Q: The target is ClpS, the adapter protein of the ATP-dependent Clp protease, from Pseudomonadota: MSVQPVEHIEPQAAETELKPPPLFKVLLLNDDFTPMDFVVEVLQRFFHMNTERAVAIMLKVHHEGMAVCGVYPKDIAATKVAQVTEFARKNGHPLACTMEEA

The starting binder is a nanobody: QVQLVESGGGSVQPGGSLRLSCVVSGYTISNLATGWFRQVPGKGLEWVSGISGRNGRTYYADSVKGRFTISQDNAKNTVYLQMNSLKPEDTAMYYCAAREAGGFRDYPLDYWGKGTQVTVSS

Computed backbone of the complex, before any changes:
Amino acid sequence: MSVQPVEHIEPQAAETELKPPPLFKVLLLNDDFTPMDFVVEVLQRFFHMNTERAVAIMLKVHHEGMAVCGVYPKDIAATKVAQVTEFARKNGHPLACTMEEA
Amino acid sequence: QVQLVESGGGSVQPGGSLRLSCVVSGYTISNLATGWFRQVPGKGLEWVSGISGRNGRTYYADSVKGRFTISQDNAKNTVYLQMNSLKPEDTAMYYCAAREAGGFRDYPLDYWGKGTQVTVSS
């Protein structure tokens, strides 16, 4: 009784060392009170989309209930969520912005 | 032909409660996004709360969250705003307004009531 087989599961550590850092999707959610042009402005200002792209993503949220606006490292995604949320509330809109691991 | 009639306004002391009603005729509220707006004289219109008739989701401005509750009764075609813990800064003319539910809006709200006054003072 000389070997601890449990100590040989180091492959899990090696496997995690090969994984890229986790990325997070930033999502906008539909509602019935936020103006369409405000959503376009949010996408242009905080996600740096041109007008054509911003309108396309806004319409996707409008028709499908949600859309991914970008994919970022955790700290950047959290900053985007906070910035969008603060901007929407300051302007009196209930627009929801969330993040989830990609 | 679509009409929104507010009622339930009045005077109340700070910390008091009121329930506003918005009776809708000419359209079913289950197909509307209905909201409450308020205006203090000399200031712009402020959105207060909203409810989507098609999915029942509710929304609140930060200034009223936790104190106000929006609800609807489809049988009476009526939207309510229960206002608790009222403060002097809640003093305003309150308007019910609505549009067809359908996601982000591209127009001003289509239907407006005449308003009901809420006054919170000692």

Where do they meet?

A: The site includes the target's loop from Asn30 to Pro35, the helix residues Met36, Val39, Met58, Val61, His62 and Arg89, and a second loop from Gly92 to Leu95. The binder reaches it with all three CDR loops and part of its framework. Numbering runs sequentially along each chain, with no antibody scheme. All structures and binding effects here are computed predictions, not laboratory measurements.

Q: Does the first trial, F104N in CDR3, raise binding?

A: It doesn't; it is predicted to lower it sharply. The binder's Phe104 nestles among the target's Met36, Val39, Met58, Val61 and Leu95, while its backbone hydrogen-bonds to Asn30, Asp31 and His62. With asparagine, no reliable binding arrangement emerges. A small polar amide is probably a poor match for such a greasy pocket.

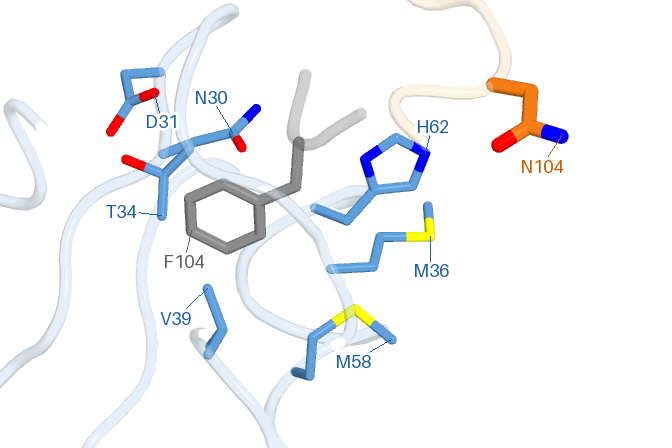
F104N is laid onto the earlier design's pose, with the old side chain gray, the new one orange, and target residues including Met36, Val39 and Met58 blue. Dashes in these pictures mark polar contacts in a single prediction; the text counts only contacts that most of the models share.

Q: What does F104W do to the interaction with the target?

A: It is expected to loosen it. Tryptophan is still aromatic, but the variant cannot be placed with confidence, so its contacts are unknown. The double ring may be too bulky for the space phenylalanine fills.

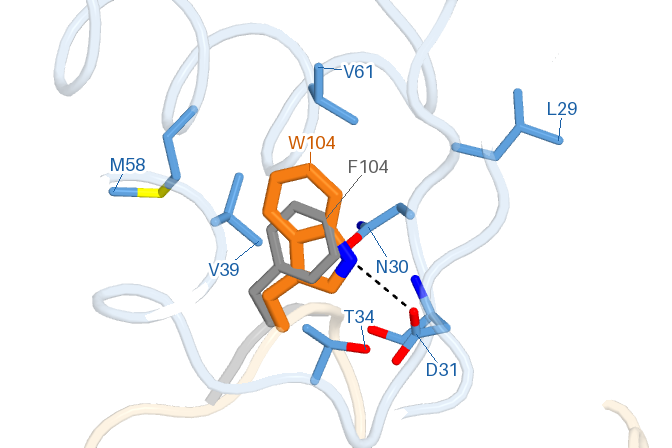
F104W is shown with target residues including Leu29, Val39, Met58 and Val61.

Q: Would G50S in CDR2 hurt how this binder sticks?

A: Yes, it's predicted to hurt. The binder's Gly50 only grazes the target's Phe33, and the serine variant has no dependable pose. Perhaps even a small side chain is awkward beside that ring.

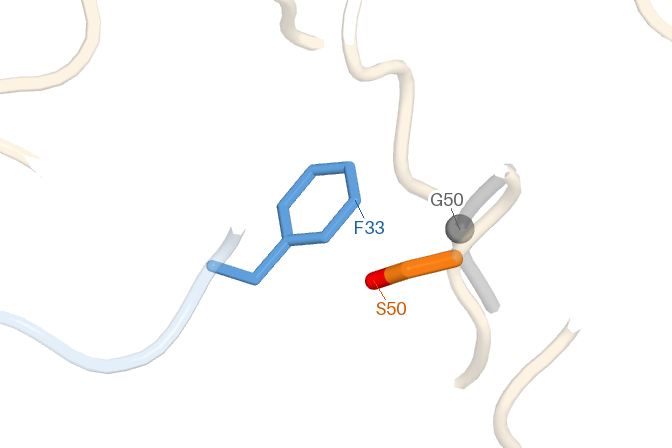
G50S is shown with the target's Phe33.

Q: Can the F104Y variant out-bind the best design so far?

A: No, it is predicted to fall far short, and how it would sit on the target is uncertain. Tyrosine adds only a hydroxyl to the original ring, which suggests that the pocket lacks either the room or a hydrogen-bond partner for it.

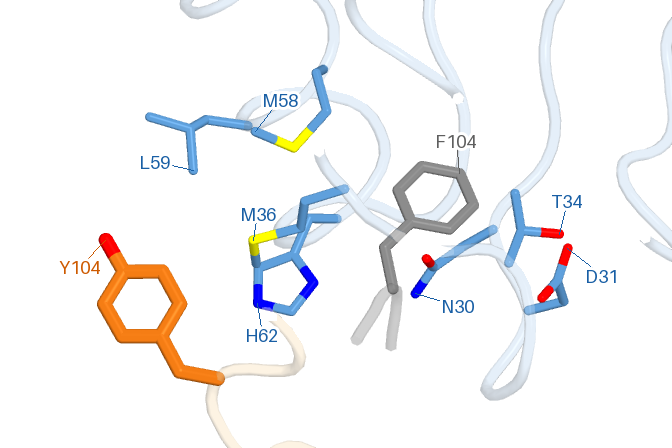
F104Y is laid onto the earlier design's pose, with target residues including Met36, Met58, Leu59 and His62.

Q: Does A33M in CDR1 raise binding?

A: It doesn't; predicted binding drops. The binder's Ala33 rests its methyl group against the target's Asp32 and Phe33. Methionine yields no trustworthy arrangement, possibly because its longer chain crowds that loop.

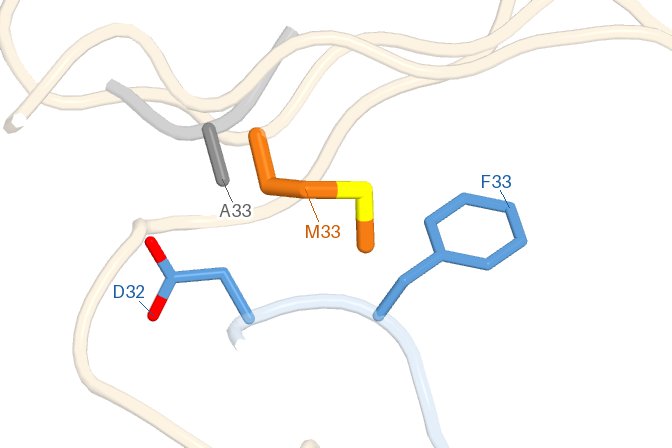
A33M is shown with the target's Asp32 and Phe33.

Q: What does D106E in CDR3 do to the interaction?

A: It tightens the modelled interaction, and the substitution is carried forward. Both the binder's old Asp106 and its new Glu106 lie against the target's Met36. Glutamate keeps the charge and adds a methylene that may fit the methionine better, though the contacts themselves don't explain the gain.

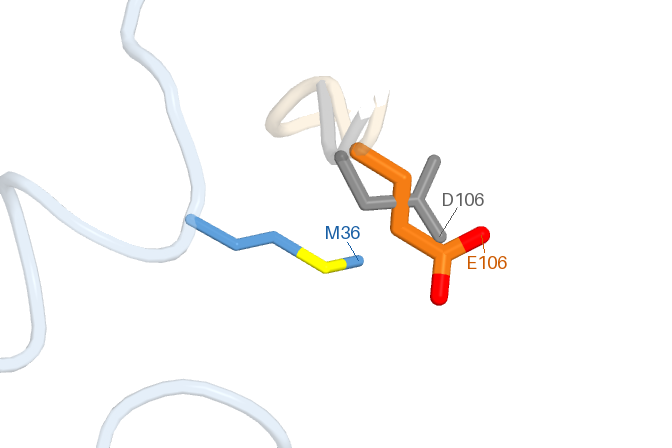
D106E is shown with the target's Met36.

Q: Would F104M hurt the binder that now carries Glu106?

A: Yes, it's predicted to hurt badly. Phenylalanine's extensive pocket contacts give way to an uncertain pose. Methionine is hydrophobic but flexible, so greasiness alone seems insufficient. Together with the asparagine, tryptophan and tyrosine results, this points to a need for a flat, nonpolar ring of a particular size.

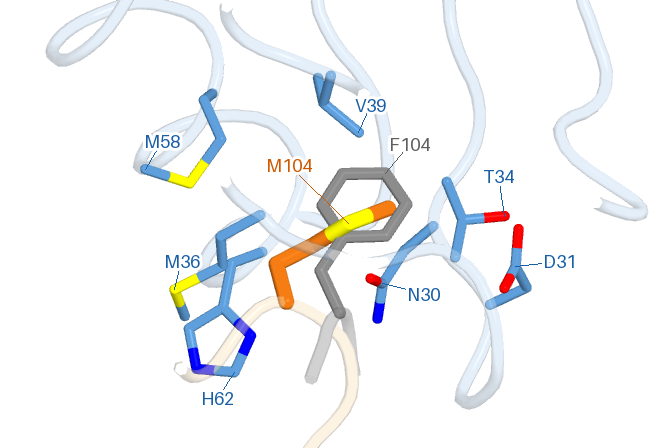
F104M is shown with target residues including Thr34, Met36, Val39 and Met58.

Q: Can the G102S variant out-bind the best design so far?

A: No, the prediction is a tie, so glycine stays. This CDR3 position hydrogen-bonds to the target's Asp32 through its backbone, which serine does too. Elsewhere, the binder's Asp62 loses contact with the target's Arg89, and the binder's Arg99 loses a salt bridge to Asp32, at no evident net cost.

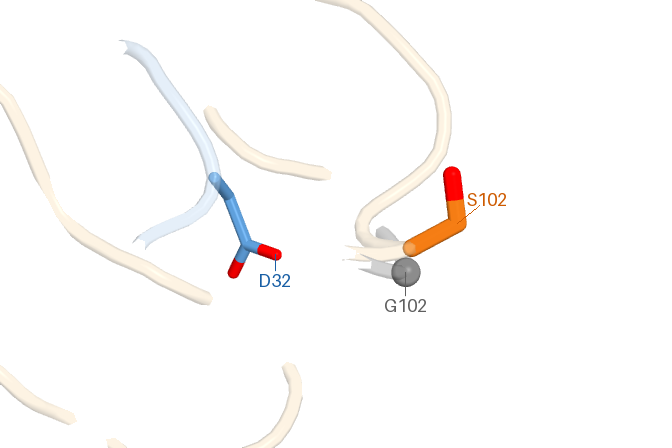
G102S is shown with the target's Asp32.

Q: Does L109F in CDR3 raise binding?

A: It does, by a large predicted margin, and it joins D106E in the best design so far. The binder's Leu109 has no lasting contact with the target, whereas Phe109 presses against the target's Phe33. The larger aromatic side chain probably covers ring surface that leucine cannot reach. The binder's Lys65 also comes near the target's Arg89, a pairing of positive charges that is unlikely to help.

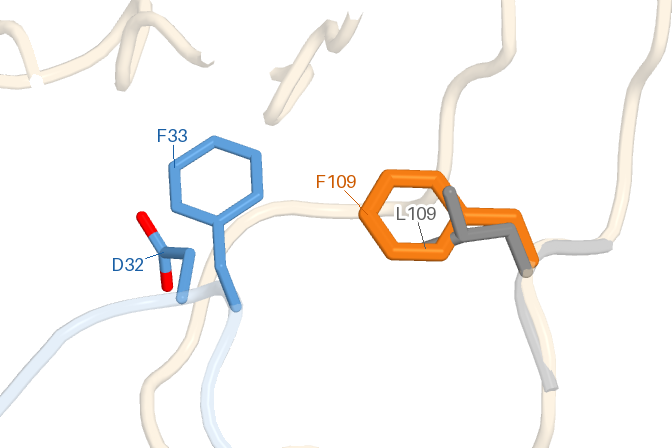
L109F is shown with the target's Asp32 and Phe33.

Q: What does G103F in CDR3 do to the interaction?

A: It is predicted to loosen it greatly. The backbone hydrogen bond to the target's Asp32 survives, and the new ring meets the target's His62, but the binder's Arg99 loses its salt bridge to Asp32. Glycine may allow a loop shape next to the binder's Phe104 that a bulky residue strains.

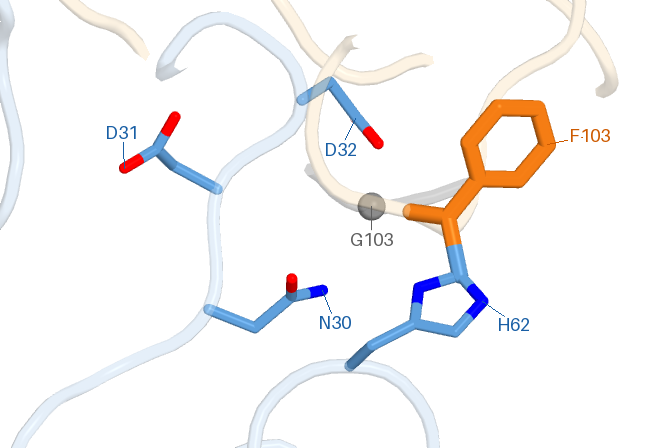
G103F is shown with the target's Asn30, Asp31, Asp32 and His62.

Q: Would R99G in CDR3 hurt how the binder sticks?

A: No, the expected effect is negligible, and arginine is kept. Glycine gives up both the salt bridge to the target's Asp32 and a hydrogen bond to its backbone. Meanwhile the binder's Arg105 gains contact with the target's Asp32 and Thr34, while losing contact with Pro35 and its hydrogen bond to the Phe33 backbone. That rearrangement may compensate, or Arg99 may contribute little overall.

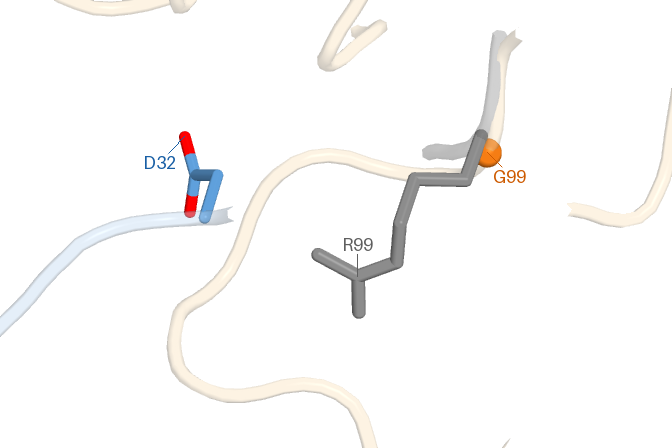
R99G is shown with the target's Asp32.

Q: Can the R99K variant out-bind the best design so far?

A: No, it falls short in the prediction. Lysine keeps both of arginine's bonds to the target's Asp32 and also leans against that residue, while the binder's Trp47 gains contact with the target's Phe33. These contacts don't account for the loss, but retaining the positive charge is apparently not enough.

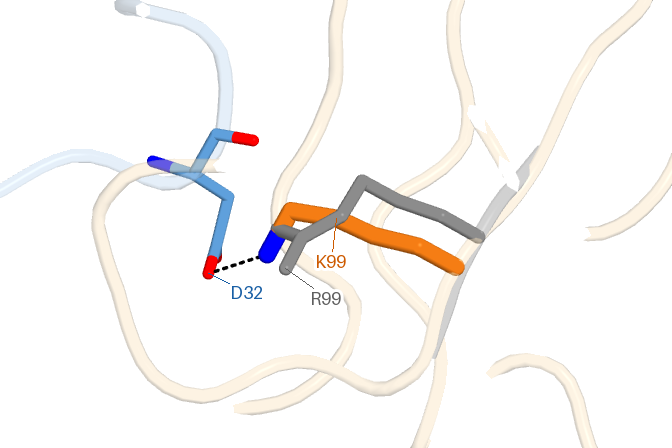
R99K is shown with the target's Asp32.

Q: Does A33I raise binding?

A: It doesn't; computed binding falls steeply. Like alanine, isoleucine touches the target's Asp32 and Phe33, but the network around them changes. Asp32 loses its hydrogen bonds with the binder's Ser52 and Gly102 and its salt bridge with Arg99. New hydrogen bonds from the binder's Tyr59 to Asp32, and contact between its Trp47 and Phe33, don't make up for this. As with methionine, extra bulk is the likely problem.

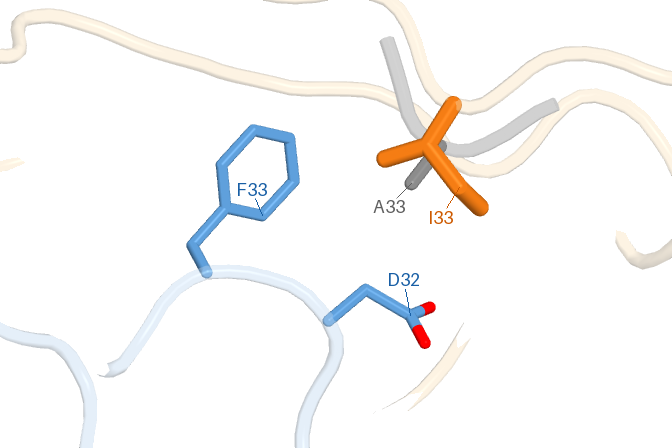
A33I is shown with the target's Asp32 and Phe33.

Q: What does I51Y in CDR2 do to the interaction?

A: Nothing notable; the modelled interaction holds, and isoleucine stays. Either residue only brushes the target's Phe33, so this side chain probably has little part in the interface.

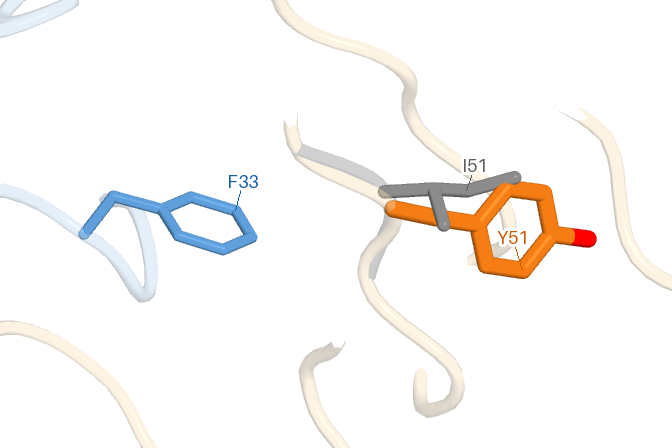
I51Y is shown with the target's Phe33.

Q: Would Y107G in CDR3 hurt how the binder sticks?

A: No, it's actually predicted to help, and it is carried forward with D106E and L109F. Neither tyrosine nor glycine makes a persistent target contact here, so the contacts offer no explanation. One possibility is that glycine lets CDR3 settle more easily into its bound shape.

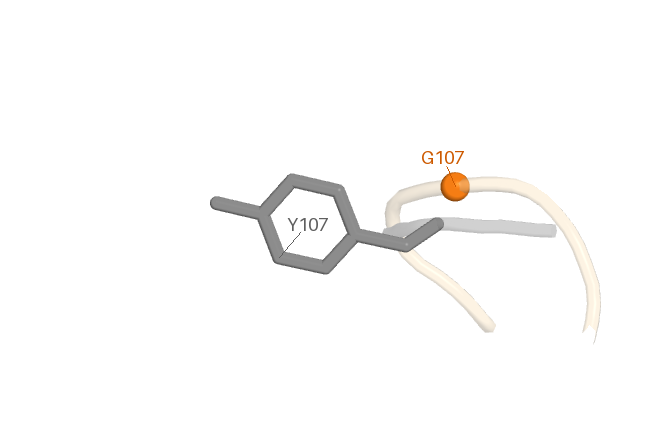
Y107G is shown with no target residue close enough to be drawn.

Q: Can the E106Y variant out-bind that design?

A: No, they tie in predicted binding, so Glu106 remains in the binder. Tyrosine lies against the target's Met36 just as glutamate does. A negative charge therefore seems unnecessary, and what the two may share is more reach than the original aspartate.

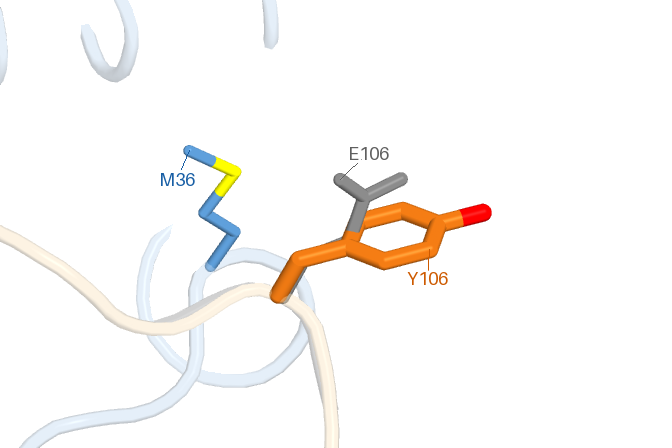
E106Y is shown with the target's Met36.

Q: Does G50L raise binding?

A: It doesn't; it is expected to lower it severely. Leucine makes fuller contact with the target's Phe33 than glycine does, and the binder's Arg54 gains packing against the target's Asp32. However, the binder's Trp47, Tyr59 and Asp62 lose their respective contacts with the target's Pro94, Asp31 and Arg89. Given the serine result too, a side chain here may wedge the surfaces apart.

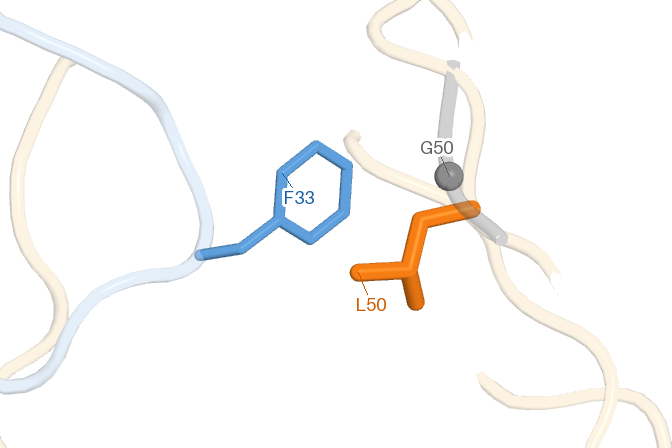
G50L is shown with the target's Phe33.

Q: What does R99H do to the interaction?

A: It loosens the predicted interaction. Histidine keeps the hydrogen bond to the backbone of the target's Asp32 but not the salt bridge, and the binder's Arg105 no longer rests on the target's Phe33. Lost charge cannot be the whole reason, since glycine ties and lysine does worse. An ill-fitting side chain may cost more here than having none.

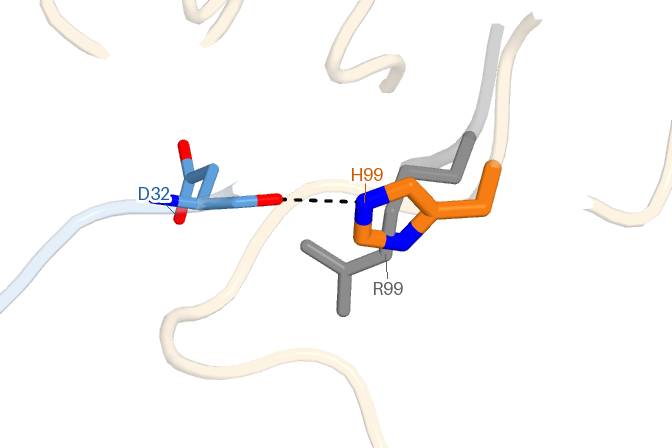
R99H is shown with the target's Asp32.

Q: Which design is best overall?

A: It is D106E+Y107G+L109F, which has a confidently modelled interface and is predicted to bind far better than the start: QVQLVESGGGSVQPGGSLRLSCVVSGYTISNLATGWFRQVPGKGLEWVSGISGRNGRTYYADSVKGRFTISQDNAKNTVYLQMNSLKPEDTAMYYCAAREAGGFREGPFDYWGKGTQVTVSS

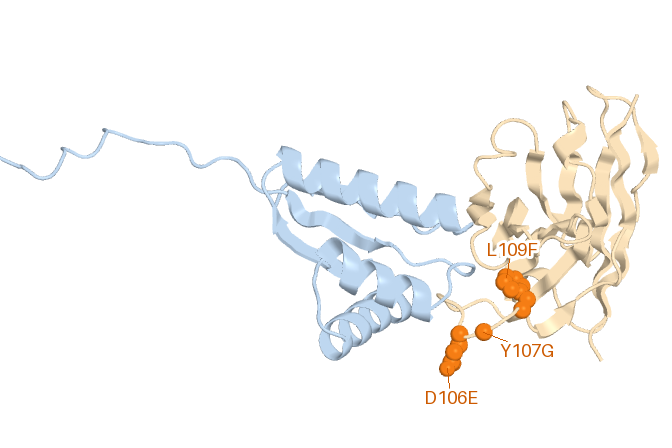
The whole final complex is shown with the target pale blue, the binder pale orange, and the side chains changed by D106E+Y107G+L109F as orange spheres.

Q: What does this target want from a binder?

A: The predictions favor phenylalanine at binder position 104, filling the pocket lined by the target's Met36, Val39, Met58, Val61 and Leu95. They also favor enclosing the target's Asp32 and Phe33. The binder's Ser52, Arg99, Gly102 and Gly103 give the aspartate polar partners, while its Tyr59, Arg105 and Phe109 surround the ring. The aromatic side chain at 109 brings the largest predicted gain.

At binder position 106, beside the target's Met36, they prefer something longer than aspartate, charged or not. At 107 they prefer glycine to tyrosine, even without a target contact. At 99, arginine and glycine fare alike, while lysine and histidine do worse.

They argue against replacing the binder's Phe104, even with close relatives, and against enlarging its Ala33, Gly50 or Gly103. Those small residues appear to let the surfaces fit closely, and a bigger one can add a contact of its own while disrupting others.